Client: The target is an IclR-like helix-turn-helix domain-containing protein from Pseudomonadota.

Target sequence: MRAVARGDRQPGALPAAPLLAALSREALDLLGVILRDRPTSVSELVALSGRAQPNVSRSLQSLAGHGLVRLVRQGREIRPQAMVSVLRVDLATGTYEVTPAPDAAA

Starting nanobody: EVQLVESGGGLVQPGRSLTLSCAASGFTFSLFVMGWYRQAPGKQRELVAAIDGDDTNYADSVKGRFTISRDNAKNSIYLQMNSLRPEDTALYYCAATLAGLSLPDYWGQGTQVTVSS

Folding the sequences together gives this model.
């Protein structure tokens, strides 16, 4: 199997531009904290990130709107669930593919 | 785009009632604690009532007179204000706080309630 042959569009490839527009440095940093530190709540994520609450909330909602994070209500708290761990962007086709995050099945 | 749009404010006489409404859009309504805040001239903004699922919380000054309610199908909250007093005169804001957090993430523009003879 050749990597060059996979430059053709594959079933399930997704347009990259909308996703890349959602991925500010701040959003990527926050997604990294979720993947590495596995916070159990949004309040814990705010503390871990060292960022102001309104900025974290805004980044989370953007990430959730693009399917990178799911926000799971657990009682009076929200658990942030990373949905993806690796993004692979093919610049020749303008598409991307994802590797699901370990937590995505929960 | 997130929007919180308040309505129902006005000028009323003491002892009368008003119902405030707030229509929300642009976020997943069920993830948020919804609340009403008010700010009188020269005072700090204060929580009046909050609702999280079936759980409600009220400022002491309004307990027994005000009732918050929530309609998830309409993405709306309401504040029934009975036995209004001049001290209830304020700009009333709808606010949304992501569950578990302490500060509202979104605010409406506010609706004025004036209670006077």
């Amino acid at each position: 199997m050749r990597a060059v042959a996979r430059g053709d569009r594959q079933p399930g490839a997704l347009p990259a531009a909308p996703l890349l527009a959602a991925l500010s440095r701040e959003a990527l940093d926050l997604l990294g904290v979720i993947l590495r530190d596995r916070p159990t709540s949004v309040s814990e994520l705010v503390a871990l990130s060292g960022r102001a609450q309104p900025n974290v909330s805004r980044s989370l909602q953007s990430l959730a709107g693009h399917g990178l994070v799911r926000l799971v209500r657990q009682g009076r708290e929200i658990r942030p669930q990373a949905m993806v761990s690796v993004l692979r962007v093919d610049l020749a086709t303008g598409t991307y593919e994802v590797t699901p995050a370990p937590d995505a099945a929960a | 785009e997130v929007q919180l749009v308040e309505s129902g404010g006005g000028l009323v006489q003491p002892g009368r009632s008003l119902t405030l409404s707030c229509a929300a859009s642009g976020f997943t309504f069920s993830l948020f604690v919804m609340g009403w805040y008010r700010q009188a001239p020269g005072k700090q903004r204060e929580l009046v009532a909050a609702i999280d699922g079936d759980d409600t919380n009220y400022a002491d000054s309004v307990k027994g007179r005000f009732t918050i309610s929530r309609d998830n199908a309409k993405n709306s909250i309401y504040l029934q204000m009975n036995s209004l007093r001049p001290e209830d005169t304020a700009l009333y804001y709808c606010a949304a706080t992501l569950a578990g957090l302490s500060l509202p993430d979104y605010w409406g523009q506010g609706t004025q309630v004036t209670v006077s003879s």

Consultant: Every structure and change in binding discussed here is a computer prediction rather than a measurement.

Client: The first step is L101G. The binder's Leu101, in CDR3, rests against the target's Val42, Ser43 and Gln53. What happens?

Consultant: The predicted loss is large, and the nanobody can no longer be placed reliably on the target. Glycine removes the hydrophobic side chain and loosens the backbone, and either could contribute. The starting design remains the running best.

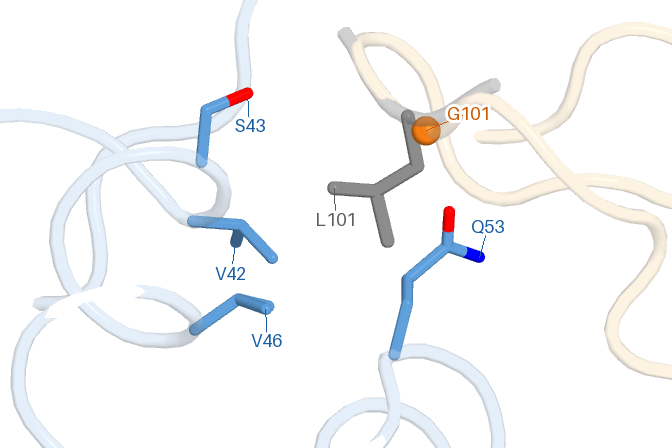
L101G beside the target's Val42, Ser43, Val46 and Gln53, with the old side chain gray, the new one orange and target residues blue. Here and below, any dashes link polar atoms that lie close in one sampled model; the text goes by what most predictions agree on, which may be fewer bonds.

Client: What about S102L+D105H? In CDR3, Ser102 grazes the target's Gln53, and Asp105 hydrogen-bonds to its Ser57.

Consultant: That pair scores far below the running best, with no dependable binding arrangement. Histidine may fail to replace the aspartate's hydrogen bond, or leucine may crowd a polar spot, but their effects cannot be separated.

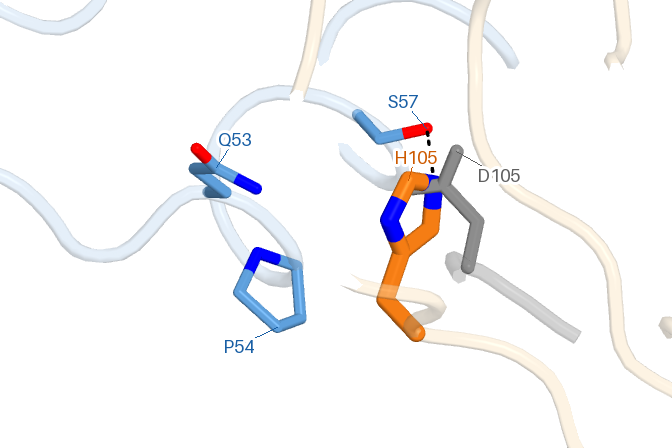
D105H with the target's Gln53, Pro54 and Ser57.

Client: And S102G alone, at that same serine on the edge of the target's Gln53?

Consultant: The modelled interaction gets weaker. Gly102 makes a backbone hydrogen bond to Gln53, so the contacts don't explain the loss. Possibly a more flexible loop costs more to hold in its binding shape.

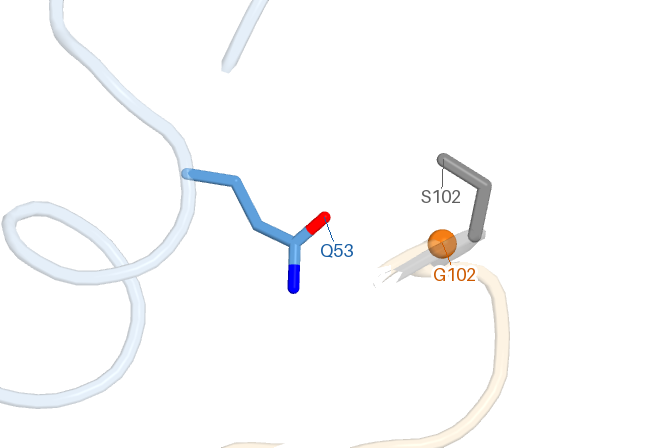
S102G next to the target's Gln53.

Client: Next is D55L+L103Q. Asp55 in CDR2 forms a salt bridge with the target's Arg76. The binder's Leu103 lies against the target's Gln53 and hydrogen-bonds to it through the backbone.

Consultant: It is a predicted loss. Leu55 touches Arg76 but cannot pair with its charge, while Gln103 keeps the backbone bond and gives up the side-chain packing. Each substitution removes something plausibly useful, so neither takes the blame alone.

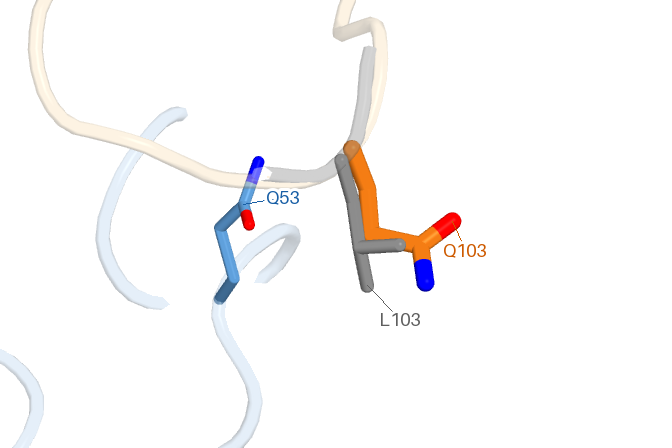
L103Q alongside the target's Gln53.

Client: How does Y106D fare? The binder's Tyr106 both leans on and hydrogen-bonds to the target's Gln61.

Consultant: It scores below the running best. Asp106 hardly reaches Gln61, and the binder's Leu103 loses its packing against the target's Gln53. New contacts from the binder's Leu31 and Asp105 to the target's Arg73 and Ser57, respectively, don't compensate. Aspartate is probably too short to do the tyrosine's job.

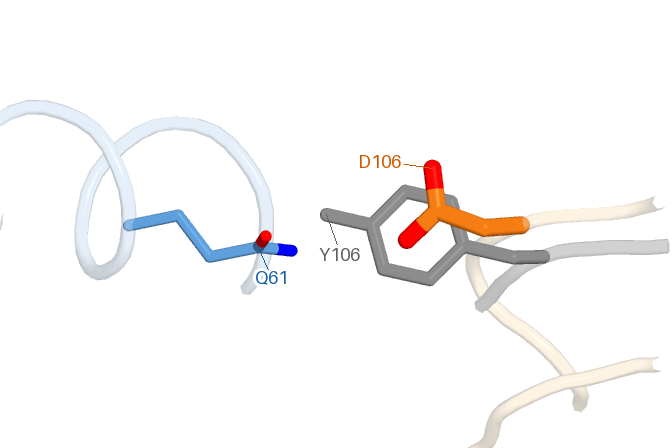
Y106D with the target's Gln61.

Client: The binder's Ala99 sits against the target's Arg73 and Ile78. What does A99M do?

Consultant: It weakens the modelled interaction. Met99 keeps both partners and also reaches the target's Arg76, and the binder's Asp105 settles against the target's Ser57. However, the binder loses hydrogen bonds from Ser30 to Arg73 and from Tyr106 to Gln61, along with Leu103's packing. The extra bulk may shift the nanobody enough to disturb contacts elsewhere.

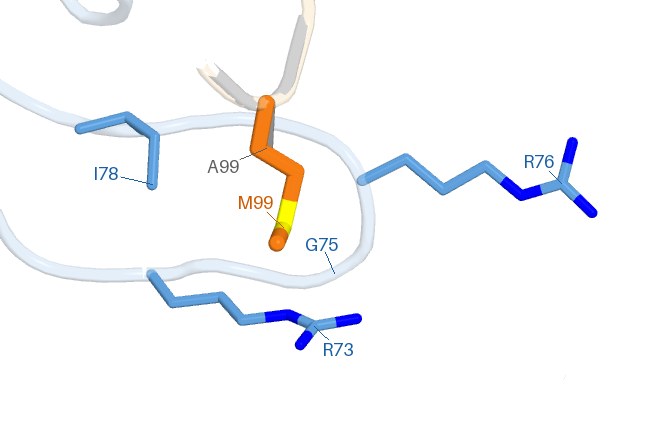
A99M among the target's Arg73, Gly75, Arg76 and Ile78.

Client: What about L103N, replacing the leucine whose side chain and backbone both meet the target's Gln53?

Consultant: A large predicted loss follows, and no convincing complex emerges. Glutamine here also lost the packing, so a nonpolar side chain may suit this spot. Asparagine, with its amide closer to the backbone, might also favor a different loop shape.

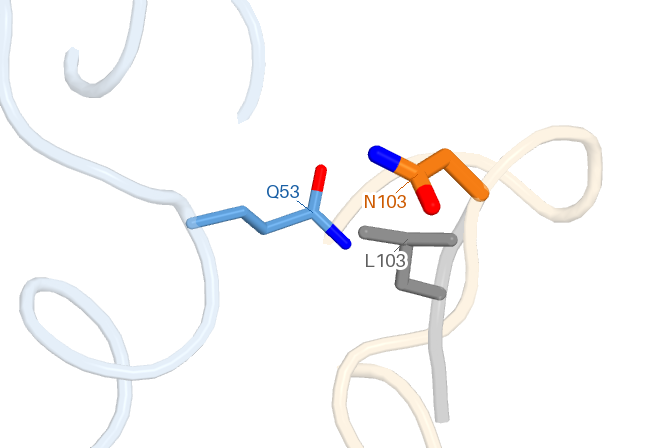
L103N beside the target's Gln53.

Client: Then comes L98I+L101I. The binder's Leu98 contacts the target's Ile78, and Leu101 covers the target's Val42, Ser43 and Gln53.

Consultant: The modelled interaction gets much weaker, and the nanobody's placement becomes uncertain. Isoleucine is just as greasy as leucine but branches nearer the backbone. That suggests shape matters at one or both positions.

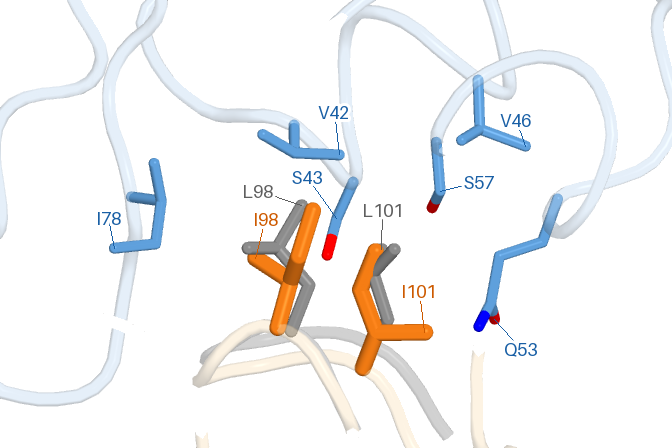
L98I+L101I with the target's Val42, Ser43, Val46, Gln53, Ser57 and Ile78.

Client: The binder's Gly100 makes a backbone-to-backbone hydrogen bond with the target's Arg76. How does G100E compare?

Consultant: It comes out as a predicted loss. Glu100 hydrogen-bonds to the target's Ser43 and the backbone of Val42 and Ile78, and presses against Val42 and Glu77. But the Arg76 bond disappears, and the binder's Ala99 and Leu101 lose some packing. Those changes, with a negative charge now beside Glu77, probably outweigh the added bonds.

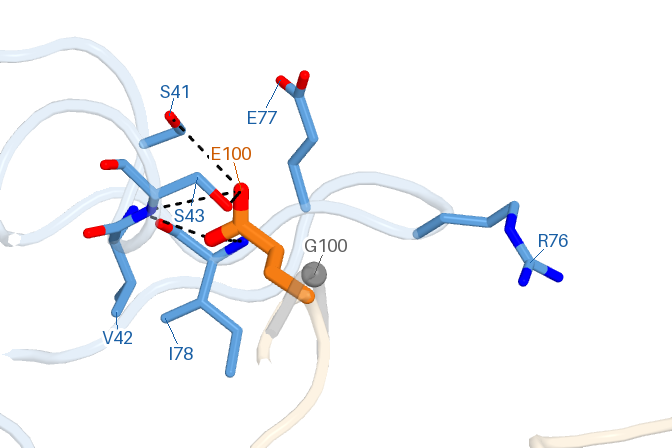
G100E amid the target's Val42, Ser43, Arg76, Glu77 and Ile78.

Client: And A99D+G100K? That changes both the alanine against the target's Arg73 and Ile78 and the glycine bonded to its Arg76.

Consultant: This scores far below the running best, still the starting design, and yields no trustworthy arrangement. Opposite charges are available nearby on the target, but this stretch of CDR3 may need small residues to fit. Either substitution could be responsible.

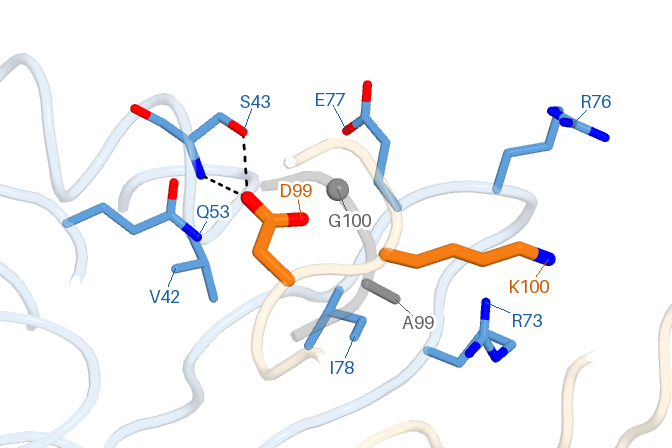
A99D+G100K near the target's Arg73, Arg76, Glu77 and Ile78.

Client: The next step is F32K+S102T. Phe32 in CDR1 only brushes the target's Gln61 and Arg73, as the binder's Ser102 does Gln53.

Consultant: It gives a predicted gain, and both substitutions enter the running best. Thr102 hydrogen-bonds to Gln53 through backbone and side chain, while Lys32 lightly touches the target's Ser57 and Gln61. Elsewhere, the binder's Gly26 gains a backbone bond to Gln61, its Leu98 meets Ser57, and its Leu101 reaches the target's Val46. Threonine's branching may orient the hydroxyl, though this step alone cannot divide the credit.

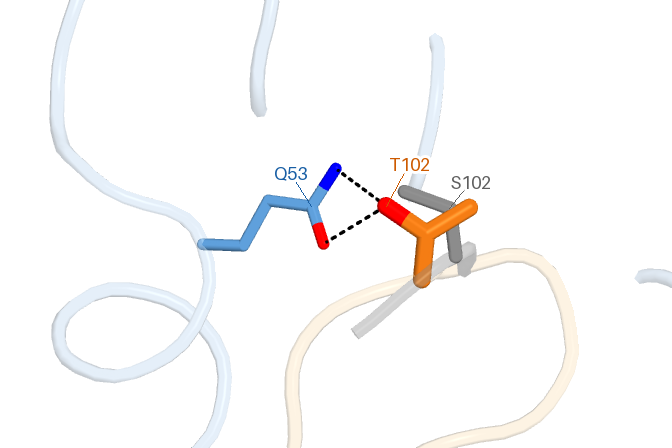
S102T with the target's Gln53.

Client: From there, what does L31V+L103P do? The binder's Leu31 nestles against the target's Leu71, Arg73 and Ile78. Its Leu103 touches the target's Gln53 and Pro54, with a backbone bond to Gln53.

Consultant: The predicted loss is large, with no reliable complex to inspect. Valine may fall short of the hydrophobic patch, while proline restricts the backbone and removes its amide hydrogen. Either could upset the fit.

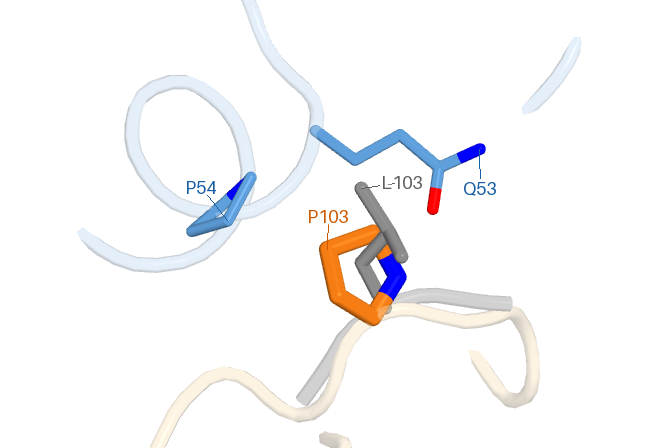
L103P, laid onto the earlier design's pose, beside the target's Gln53 and Pro54.

Client: What about Y106W? The binder's Tyr106 now lies along the target's Arg58 and Gln61, hydrogen-bonding to the latter.

Consultant: The modelled interaction becomes far weaker. Trp106 only skims Gln61. At the target's Gln53, the binder's Asp105 gains contacts, but Thr102 loses its side-chain bond and Leu103 its packing. The larger ring, lacking tyrosine's hydroxyl, seems to reposition the loop.

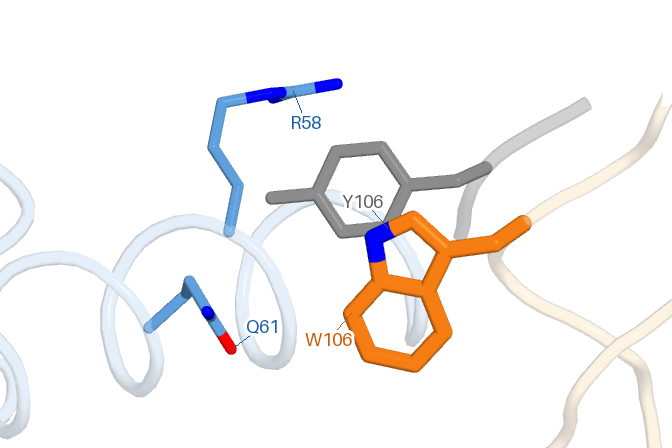
Y106W with the target's Arg58 and Gln61.

Client: The binder's Lys32 makes only glancing contact with the target's Ser57 and Gln61. What happens with K32S?

Consultant: It scores far below the running best. Ser32 has no consistent target contact, and the binder's Gly26 loses its bond to Gln61. Its Leu98 and Leu101 also slip off the target's Val42 and Val46, respectively. Lysine's own contacts hardly explain so much, so it may help position the surrounding loops.

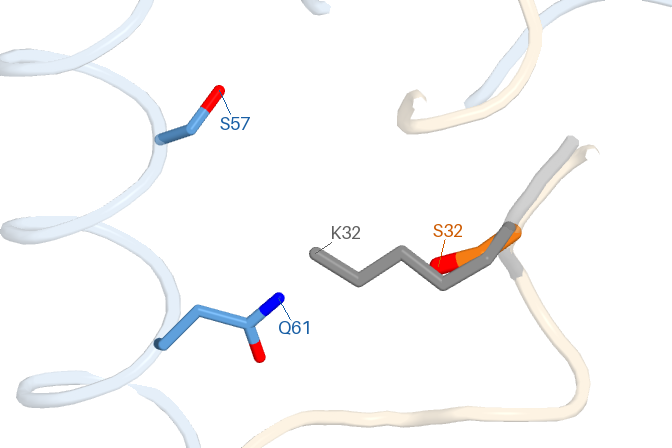
K32S near the target's Ser57 and Gln61.

Client: And L98M? The binder's Leu98 currently sits against the target's Val42, Ser57 and Ile78.

Consultant: The modelled interaction gets stronger, so Met98 joins the running best. It touches the same residues, which leaves the gain without an obvious explanation. Its flexible, unbranched side chain may simply follow this largely hydrophobic surface more closely.

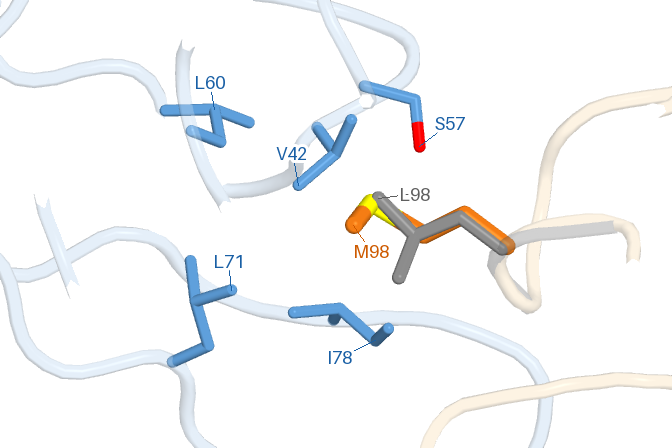
L98M among the target's Val42, Ser57, Leu60, Leu71 and Ile78.

Client: How about D55Y, at the aspartate that forms a salt bridge with the target's Arg76?

Consultant: That brings a large predicted loss, and the nanobody has no well-defined position. Like leucine earlier, tyrosine removes the negative charge, so both results fit a useful salt bridge. The ring's bulk may add a further cost.

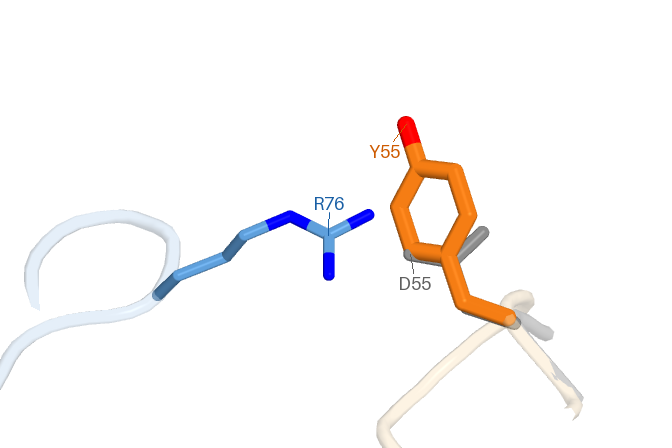
D55Y, laid onto the earlier design's pose, with the target's Arg76.

Client: What does K32F do? It restores phenylalanine where the binder's lysine brushes the target's Ser57 and Gln61.

Consultant: The modelled interaction gets much weaker. Phe32 scarcely meets Gln61, and the binder's Gly26 loses its bond there. At the target's Gln53, the binder's Asp105 gains a hydrogen bond, but Thr102's side-chain bond and Leu103's packing disappear. Because only position 32 changes, lysine itself matters in this background, probably by supporting other contacts.

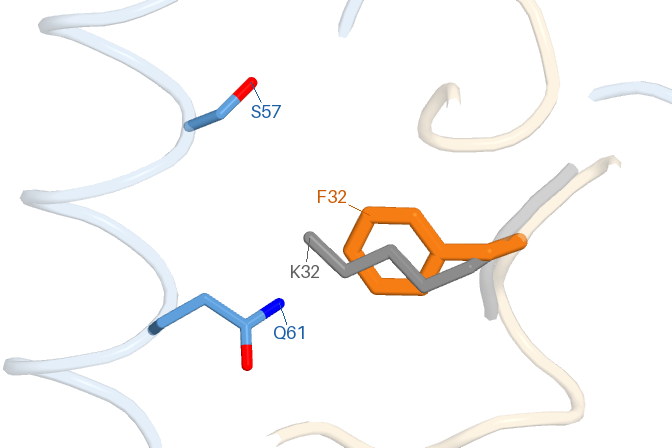
K32F beside the target's Ser57 and Gln61.

Client: Which design is best overall?

Consultant: The one carrying F32K+L98M+S102T. It scores far above the starting design, and its interface is predicted with confidence.

Final sequence: EVQLVESGGGLVQPGRSLTLSCAASGFTFSLKVMGWYRQAPGKQRELVAAIDGDDTNYADSVKGRFTISRDNAKNSIYLQMNSLRPEDTALYYCAATMAGLTLPDYWGQGTQVTVSS

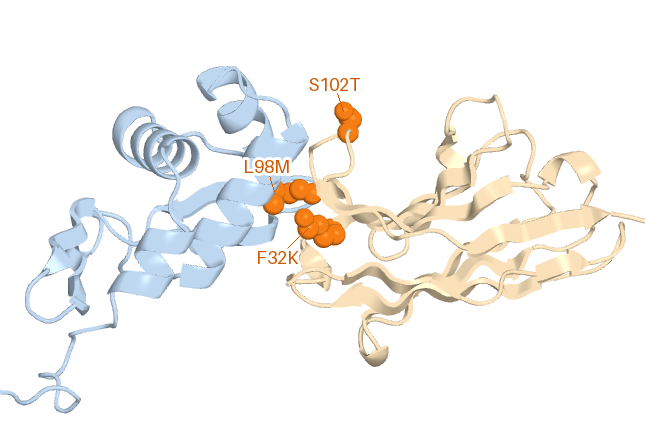
The whole final complex, with the target pale blue, the binder pale orange and side chains that differ from the start as orange spheres.

Client: So what does this target want from a binder?

Consultant: The predictions favor well-fitted hydrophobic side chains over the target's Val42, Val46, Leu71 and Ile78, supplied by the binder's Leu31, Met98 and Leu101. Within CDR3, they favor keeping Ala99 and Gly100 small, where the backbone bonds to the target's Arg76. The binder's Asp52 and Asp55 offer negative charges to the target's Arg73 and Arg76, although no step tests Asp52.

Along the target's helix from Gln53 to Gln61, they favor hydrogen bonds combined with packing, through the binder's Thr102, Leu103, Asp105 and Tyr106. Threonine's benefit is never isolated, whereas Lys32 is clearly preferred to serine or phenylalanine despite its slight direct contact.

In the binder, the predictions argue against glycine at 101 or 102, bulk or charge at 99 and 100, polar replacements for Leu103, uncharged replacements for Asp55, and aspartate or tryptophan at 106. Even similar-looking residues deserve caution, since the favored designs keep contacts intact across the whole interface.